# Nanobody variants against the ArsD repressor

The target was the arsenical resistance operon transcriptional repressor ArsD from Enterococcus.

Target sequence: MIISYYVFDQIDDEELFIFKSLHEDFATKEFYNRTNVKKLETNLFILSNSIKPFIENSEIFELLRREDIKSLPIIEIDKQIVKIGNYLSLEELSELTGIGMSVQRKD

Starting nanobody, numbered sequentially along the chain: EVQLVESGGGLVQAGGSLRLFCAASGFTSTSSVDAWLRQAPGKRREWVATINSGGTTRYADSVKDRFTISRDNAKNTVSLQMNSLKPEDTAIYFCARVTFSGVGPAGRITLYWGQGTQVTVSS

Structure prediction before any mutation:
Amino acid sequence: MIISYYVFDQIDDEELFIFKSLHEDFATKEFYNRTNVKKLETNLFILSNSIKPFIENSEIFELLRREDIKSLPIIEIDKQIVKIGNYLSLEELSELTGIGMSVQRKD
Amino acid sequence: EVQLVESGGGLVQAGGSLRLFCAASGFTSTSSVDAWLRQAPGKRREWVATINSGGTTRYADSVKDRFTISRDNAKNTVSLQMNSLKPEDTAIYFCARVTFSGVGPAGRITLYWGQGTQVTVSS
């Protein structure tokens, strides 16, 4: 399973922060991949850093041409767009990966 | 009970240095991604630096070569060394931790926030 996030910038949204943390943590993905039949791969593409990945994907490029930055974020699962204009919720990402996800705040 | 508590904030003149500390307590997980974020008045919260479970660090372009994130697992602390401070570095700085526990489909990811510490850089 390949999860690809196409985002405008690295904003403080909790959904993005959790995905980014999973994306950057090679040890966790390697551990997941040893225990699961289906491998987990993640991509994070940031428009403010580079337009190249957005141009190279014709579906993404057409959305940006028609809807401008309002179409972002865009989420692909196995090269199919599943979300436009919003991140996957923690519940959605949890269901896709089988990993429980939560946010805890100090009171 | 798990806690993240920031300290080391304060008032400093431009060009000065400051070190922030994040004390982590009550955590049982052995794998984490730790981060510093900041929020200036009237602005969106900005990502500053991360250190992953393997010790790899990443920085926002605005702080690269001036700030250093580090982690001391023996002391359960994460630090942010801030050098060559500028007035635009003025913000509340937050410590955050993402923990990875369990194995495979039963795995768990949890995001924890600290309460923040104020950094003010005067010209």

All structures and binding effects described here were computed, and nothing was measured.

## Trial 1: F100L

F100L, in the binder's CDR3, scored far below the starting design. The phenylalanine had rested against target S21, L22, D25 and T28, whereas the leucine variant could not be placed on the target with confidence. Leucine is also hydrophobic, so the size or flat shape of the ring probably mattered.

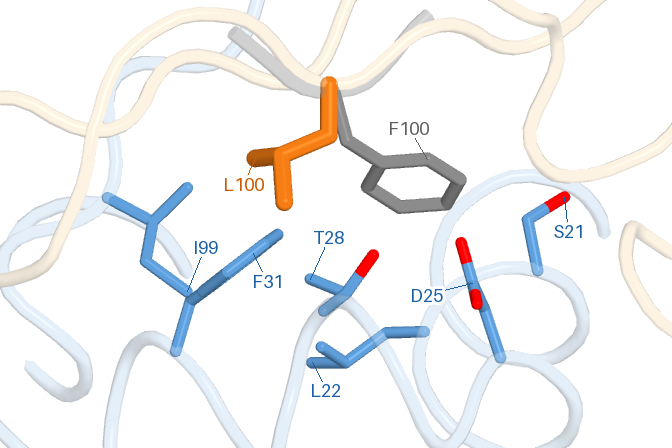
Binder F100L, with the old side chain in gray, the new one in orange, and target S21, L22, D25 and T28 in blue. In every panel, a dashed line is a polar contact in that particular model; the discussion ignores those that don't recur across predictions.

## Trial 2: L111W

The CDR3 mutation L111W was predicted to diminish binding greatly. Binder L111 had nestled among target E14, F17, I18 and V103, with backbone hydrogen bonds to target S102 and Q104. No reliable binding mode emerged with tryptophan, perhaps because its bulky ring could not fit while the backbones stayed paired.

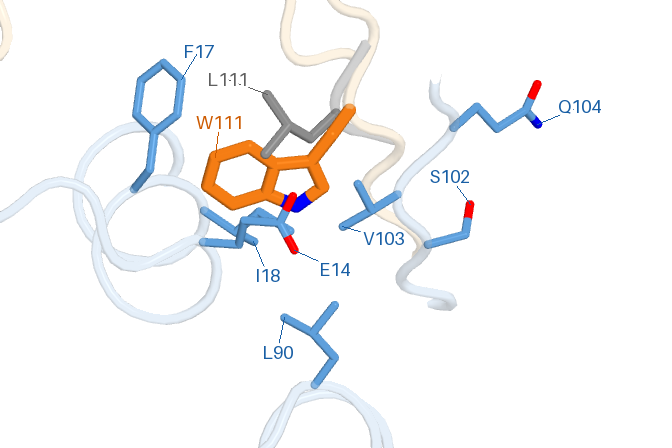
Binder L111W laid onto the earlier design's pose, among target E14, F17, I18 and V103.

## Trial 3: V33L

With V33L in CDR1, predicted binding was stronger, and this variant replaced the start as the incumbent. Valine had touched target S21 and D25; leucine kept S21 and exchanged D25 for F17. The longer side chain plausibly found a better nonpolar partner in that aromatic ring. Nearby, binder S32 gained contact with target D25, and binder F100 shifted from target S21 and D25 toward F31.

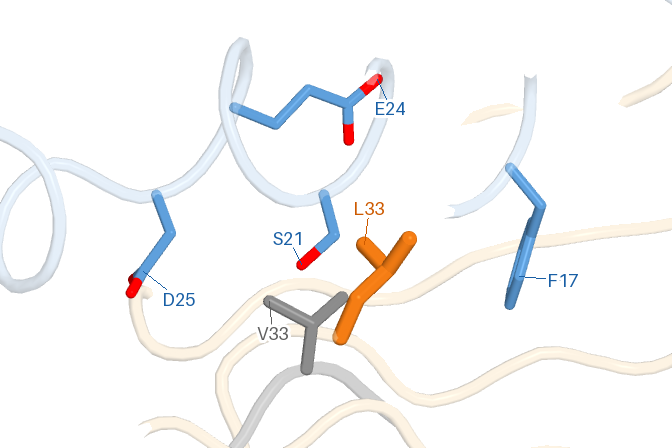
Binder V33L beside target F17, S21, E24 and D25.

## Trial 4: F100V

F100V made the nanobody much less likely to bind than the incumbent, by the model. The binder's ring had lain against target T28 and F31, but valine only grazed T28, and binder L33 lost target F17. Valine was apparently too short, and new contacts from binder L37 to target F17 and binder V103 to target F31 did not compensate.

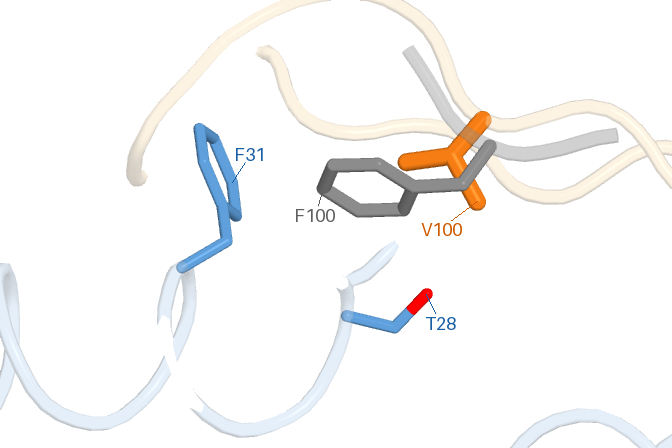
Binder F100V with target T28 and F31.

## Trial 5: G107Y

The predicted effect of G107Y, in CDR3, was negative. Tyrosine retained the glycine's backbone hydrogen bond with target G100, added one to target T28, and lay against target T28, F31 and I99. However, binder F100 lost target F31, and binder A106 lost target G98 and I99. The new ring may have competed for a surface that its neighbors already used.

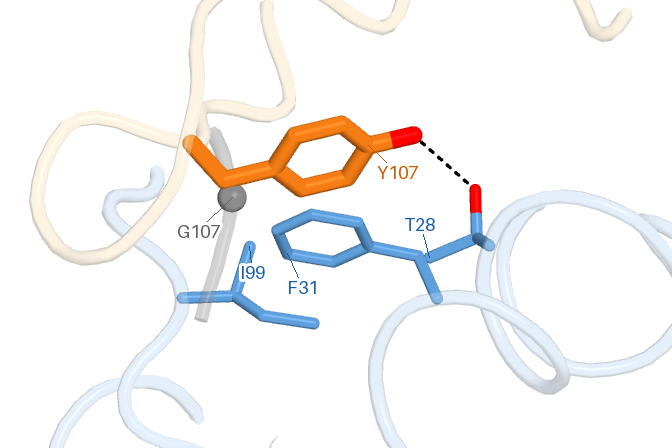
Binder G107Y near target T28, F31 and I99.

## Trial 6: I109N

Predicted binding was far weaker with I109N in CDR3. Isoleucine had contacted target T28 and I99 while its backbone paired with target G100 and S102. The variant yielded no dependable model of the complex. A polar amide was presumably a poor substitute for the nonpolar packing beside this backbone pairing.

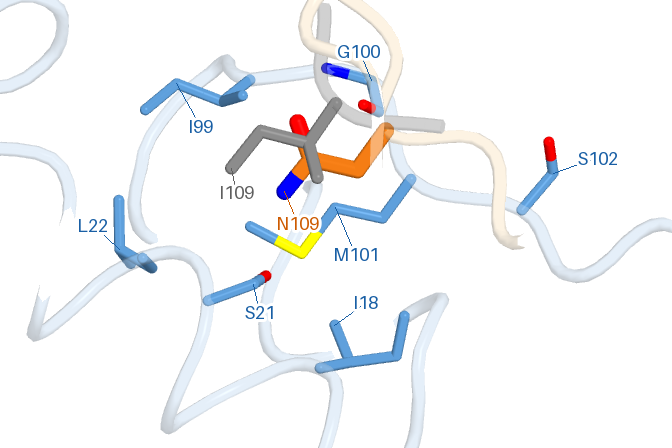
Binder I109N among target L22, I99, G100, M101 and S102.

## Trial 7: G107T

G107T scored far below the incumbent. The backbone hydrogen bond to target G100 survived, but threonine added no contact of its own. Binder N52 and S53 lost their hydrogen bonds to target E24 and D25, respectively, and binder F100 again lost target F31. As with tyrosine, giving this position a side chain seemed to disturb how the loop sat.

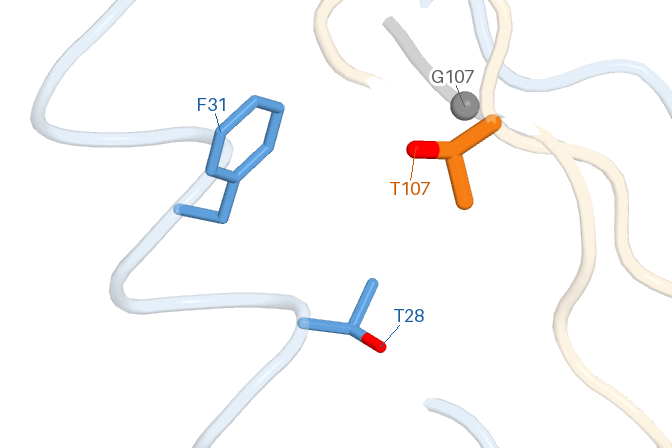
Binder G107T with target T28 and F31.

## Trial 8: G107V+R108T

Together, the CDR3 mutations G107V+R108T were predicted to diminish binding. Valine kept the backbone bond to target G100 and reached target F31 and I99, while threonine touched G100 as arginine had. Binder A106 lost target G98 and I99. The two effects could not be separated, although the result was consistent with a preference for glycine at binder position 107.

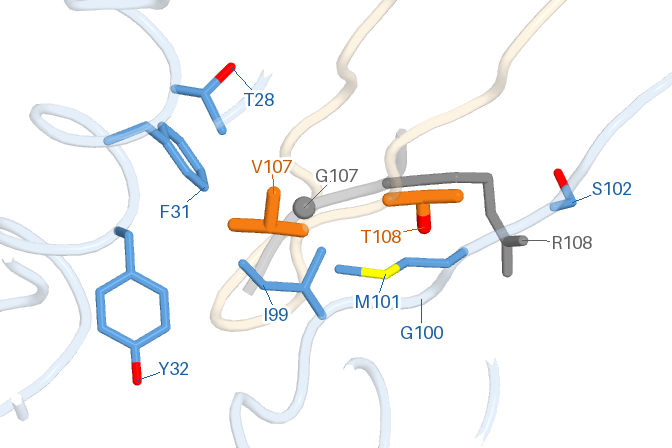
Binder G107V+R108T alongside target F31, I99, G100 and S102.

## Trial 9: V98S

V98S, in CDR3, was predicted to boost binding greatly and joined V33L in the incumbent. Valine had pressed against target F17 and S21; serine preserved the F17 contact and formed a hydrogen bond to S21. A small hydroxyl group probably suited this polar partner and let neighboring residues settle. In keeping with that, binder S32 gained a hydrogen bond to target D25, and binder L33 extended to target K20 and E24.

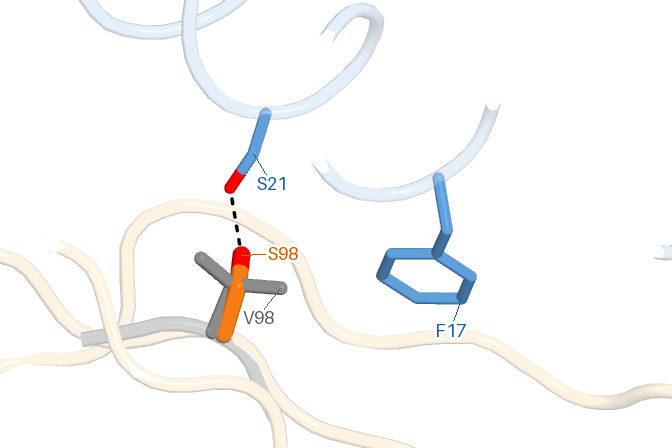
Binder V98S beside target F17 and S21.

## Trial 10: N52K

The CDR2 variant N52K scored below the new incumbent. Asparagine had hydrogen-bonded to target E24, and lysine lay along that residue and bonded to its backbone, forming no salt bridge despite the opposite charges. Binder S32 and S53 both lost their hydrogen bonds to target D25, suggesting that the long side chain unsettled the local polar network.

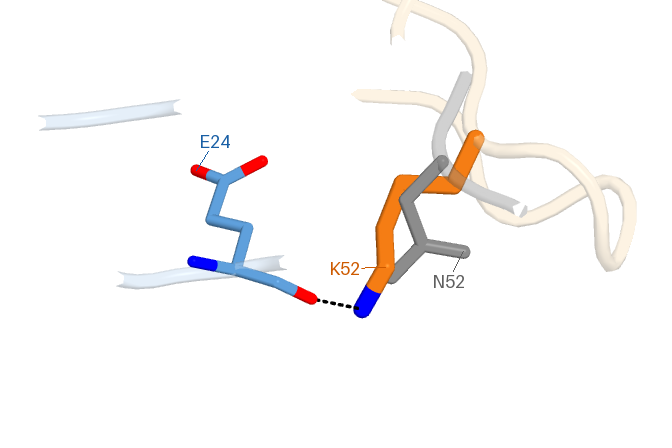
Binder N52K with target E24.

## Trial 11: S53G

S53G, also in CDR2, left predicted binding essentially unchanged, and the incumbent was retained. Serine had formed a hydrogen bond to target D25, whereas glycine made no lasting contact. That bond appeared dispensable, possibly because binder S32 also engaged the same aspartate.

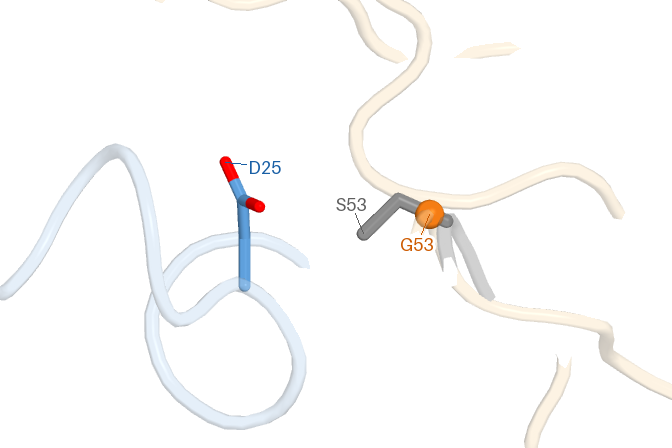
Binder S53G with target D25.

## Trial 12: F100T

F100T had a strongly negative predicted effect. Phenylalanine had covered target A27, T28 and F31, and threonine replaced this packing with a hydrogen bond to target D25. Among other losses, binder I109 no longer touched target T28. The polar bond seemed a poor exchange for a broad aromatic surface, in line with the leucine and valine results at this position.

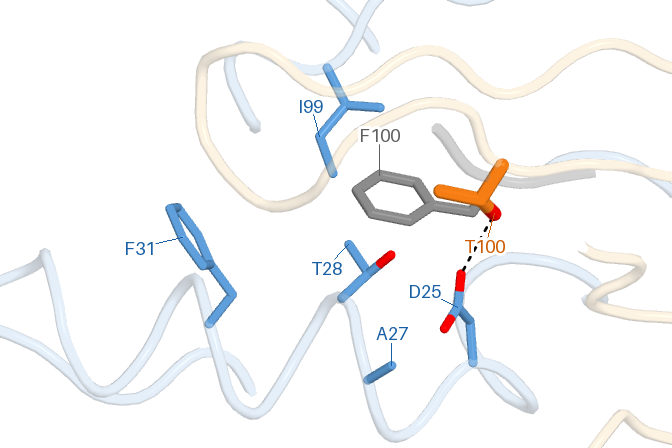
Binder F100T near target D25, A27, T28 and F31.

## Trial 13: T50N+P105G

T50N+P105G, in CDR2 and CDR3 respectively, made the nanobody more likely to bind, by the model, and both mutations were carried forward. Binder T50 had only brushed target K20, whereas asparagine formed a hydrogen bond to it. At binder position 105, proline and glycine alike made marginal contact with target F31. The gain could have come from the new bond, from greater loop flexibility or from both, as neither mutation was tested alone.

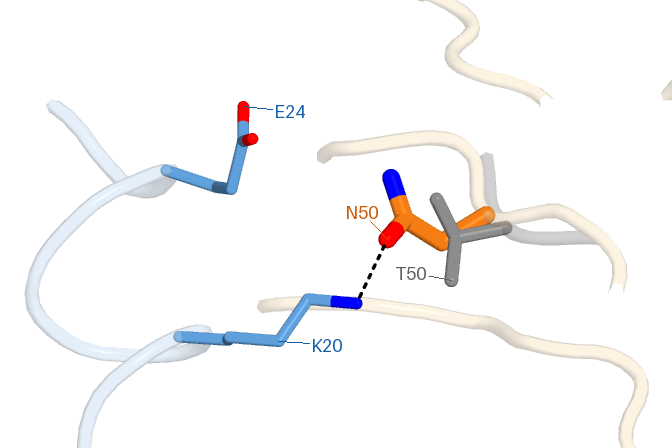
Binder T50N beside target K20 and E24.

## Trial 14: R108P

With R108P, predicted binding was weaker than the incumbent's. Proline still touched target G100 but lacked the arginine's hydrogen bond to target S102. The adjacent binder G107 also lost its backbone bond to target G100. Proline restricts backbone geometry and may have distorted the pairing of CDR3 with the target strand.

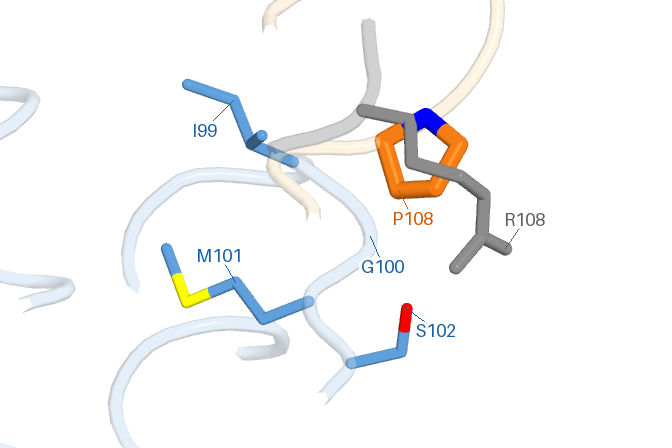
Binder R108P alongside target I99, G100, M101 and S102.

## Trial 15: L33V+L111M

L33V+L111M scored below the incumbent. Binder L33 had spanned target F17, K20, S21 and E24, but valine reached only E24 and D25. The hydrogen bonds from binder S32 to target D25 and binder N50 to target K20 also disappeared. Methionine preserved the contacts of binder L111 and added target I18. These changes and trial 3 made L33V a plausible contributor, but the effect of methionine alone remained unknown.

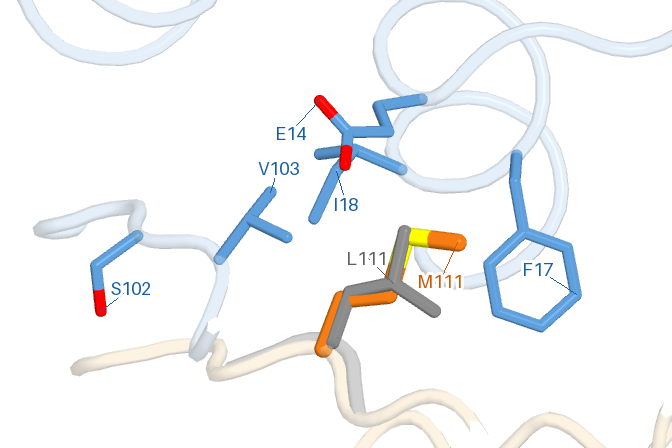
Binder L111M among target E14, F17, I18 and V103.

## Trial 16: I109T

I109T left the nanobody less likely to bind, by the model. Threonine maintained the backbone bonds with target G100 and S102 but lost the isoleucine's packing against target T28, I99 and M101. Together with I109N, this suggested that the position needed a sizable hydrophobic side chain as well as backbone pairing.

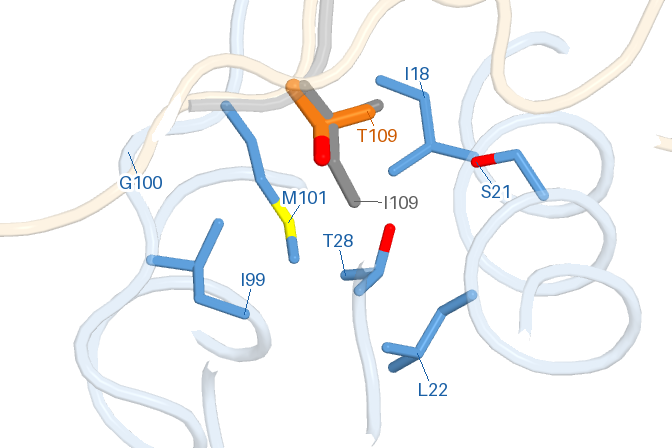
Binder I109T near target T28, I99, G100 and M101.

## The final design and the target's preferences

The best design overall carried V33L+T50N+V98S+P105G. It scored far above the start, and its interface was predicted with confidence.

Final sequence: EVQLVESGGGLVQAGGSLRLFCAASGFTSTSSLDAWLRQAPGKRREWVANINSGGTTRYADSVKDRFTISRDNAKNTVSLQMNSLKPEDTAIYFCARSTFSGVGGAGRITLYWGQGTQVTVSS

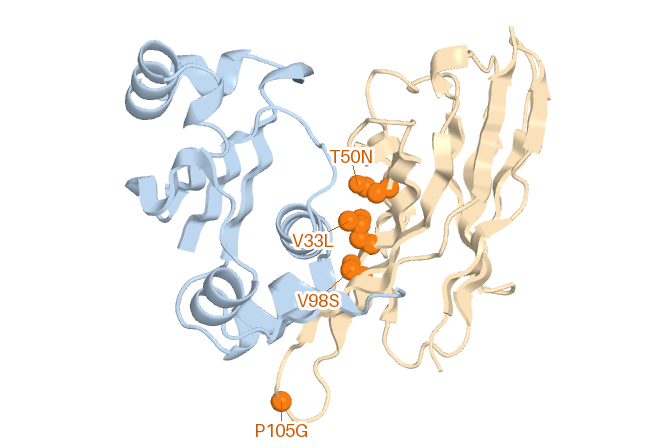
The final complex, with the target in pale blue, the binder in pale orange, and side chains that differ from the start as orange spheres.

The predictions favored a binder whose CDR3 paired its backbone with the target strand from G100 to Q104 and laid hydrophobic side chains alongside. Binder I109 covered target T28, I99 and M101, binder L111 fitted against target E14, F17 and V103, and the aromatic binder F100 rested on target T28 and F31. Along the target helix, the model preferred leucine at binder position 33, long enough to reach target F17, and serine at binder position 98, able to hydrogen-bond with target S21. Binder S32, N50, N52 and R58 supplied polar partners for target K20, E24 and D25, although N50 was supported only in combination with binder G105.

The predictions argued against smaller side chains at binder position 100, polar ones at 109, tryptophan at 111, proline at 108 and lysine at 52. They also favored keeping glycine at binder position 107, where every variant tried scored lower, even when its new side chain made additional contacts.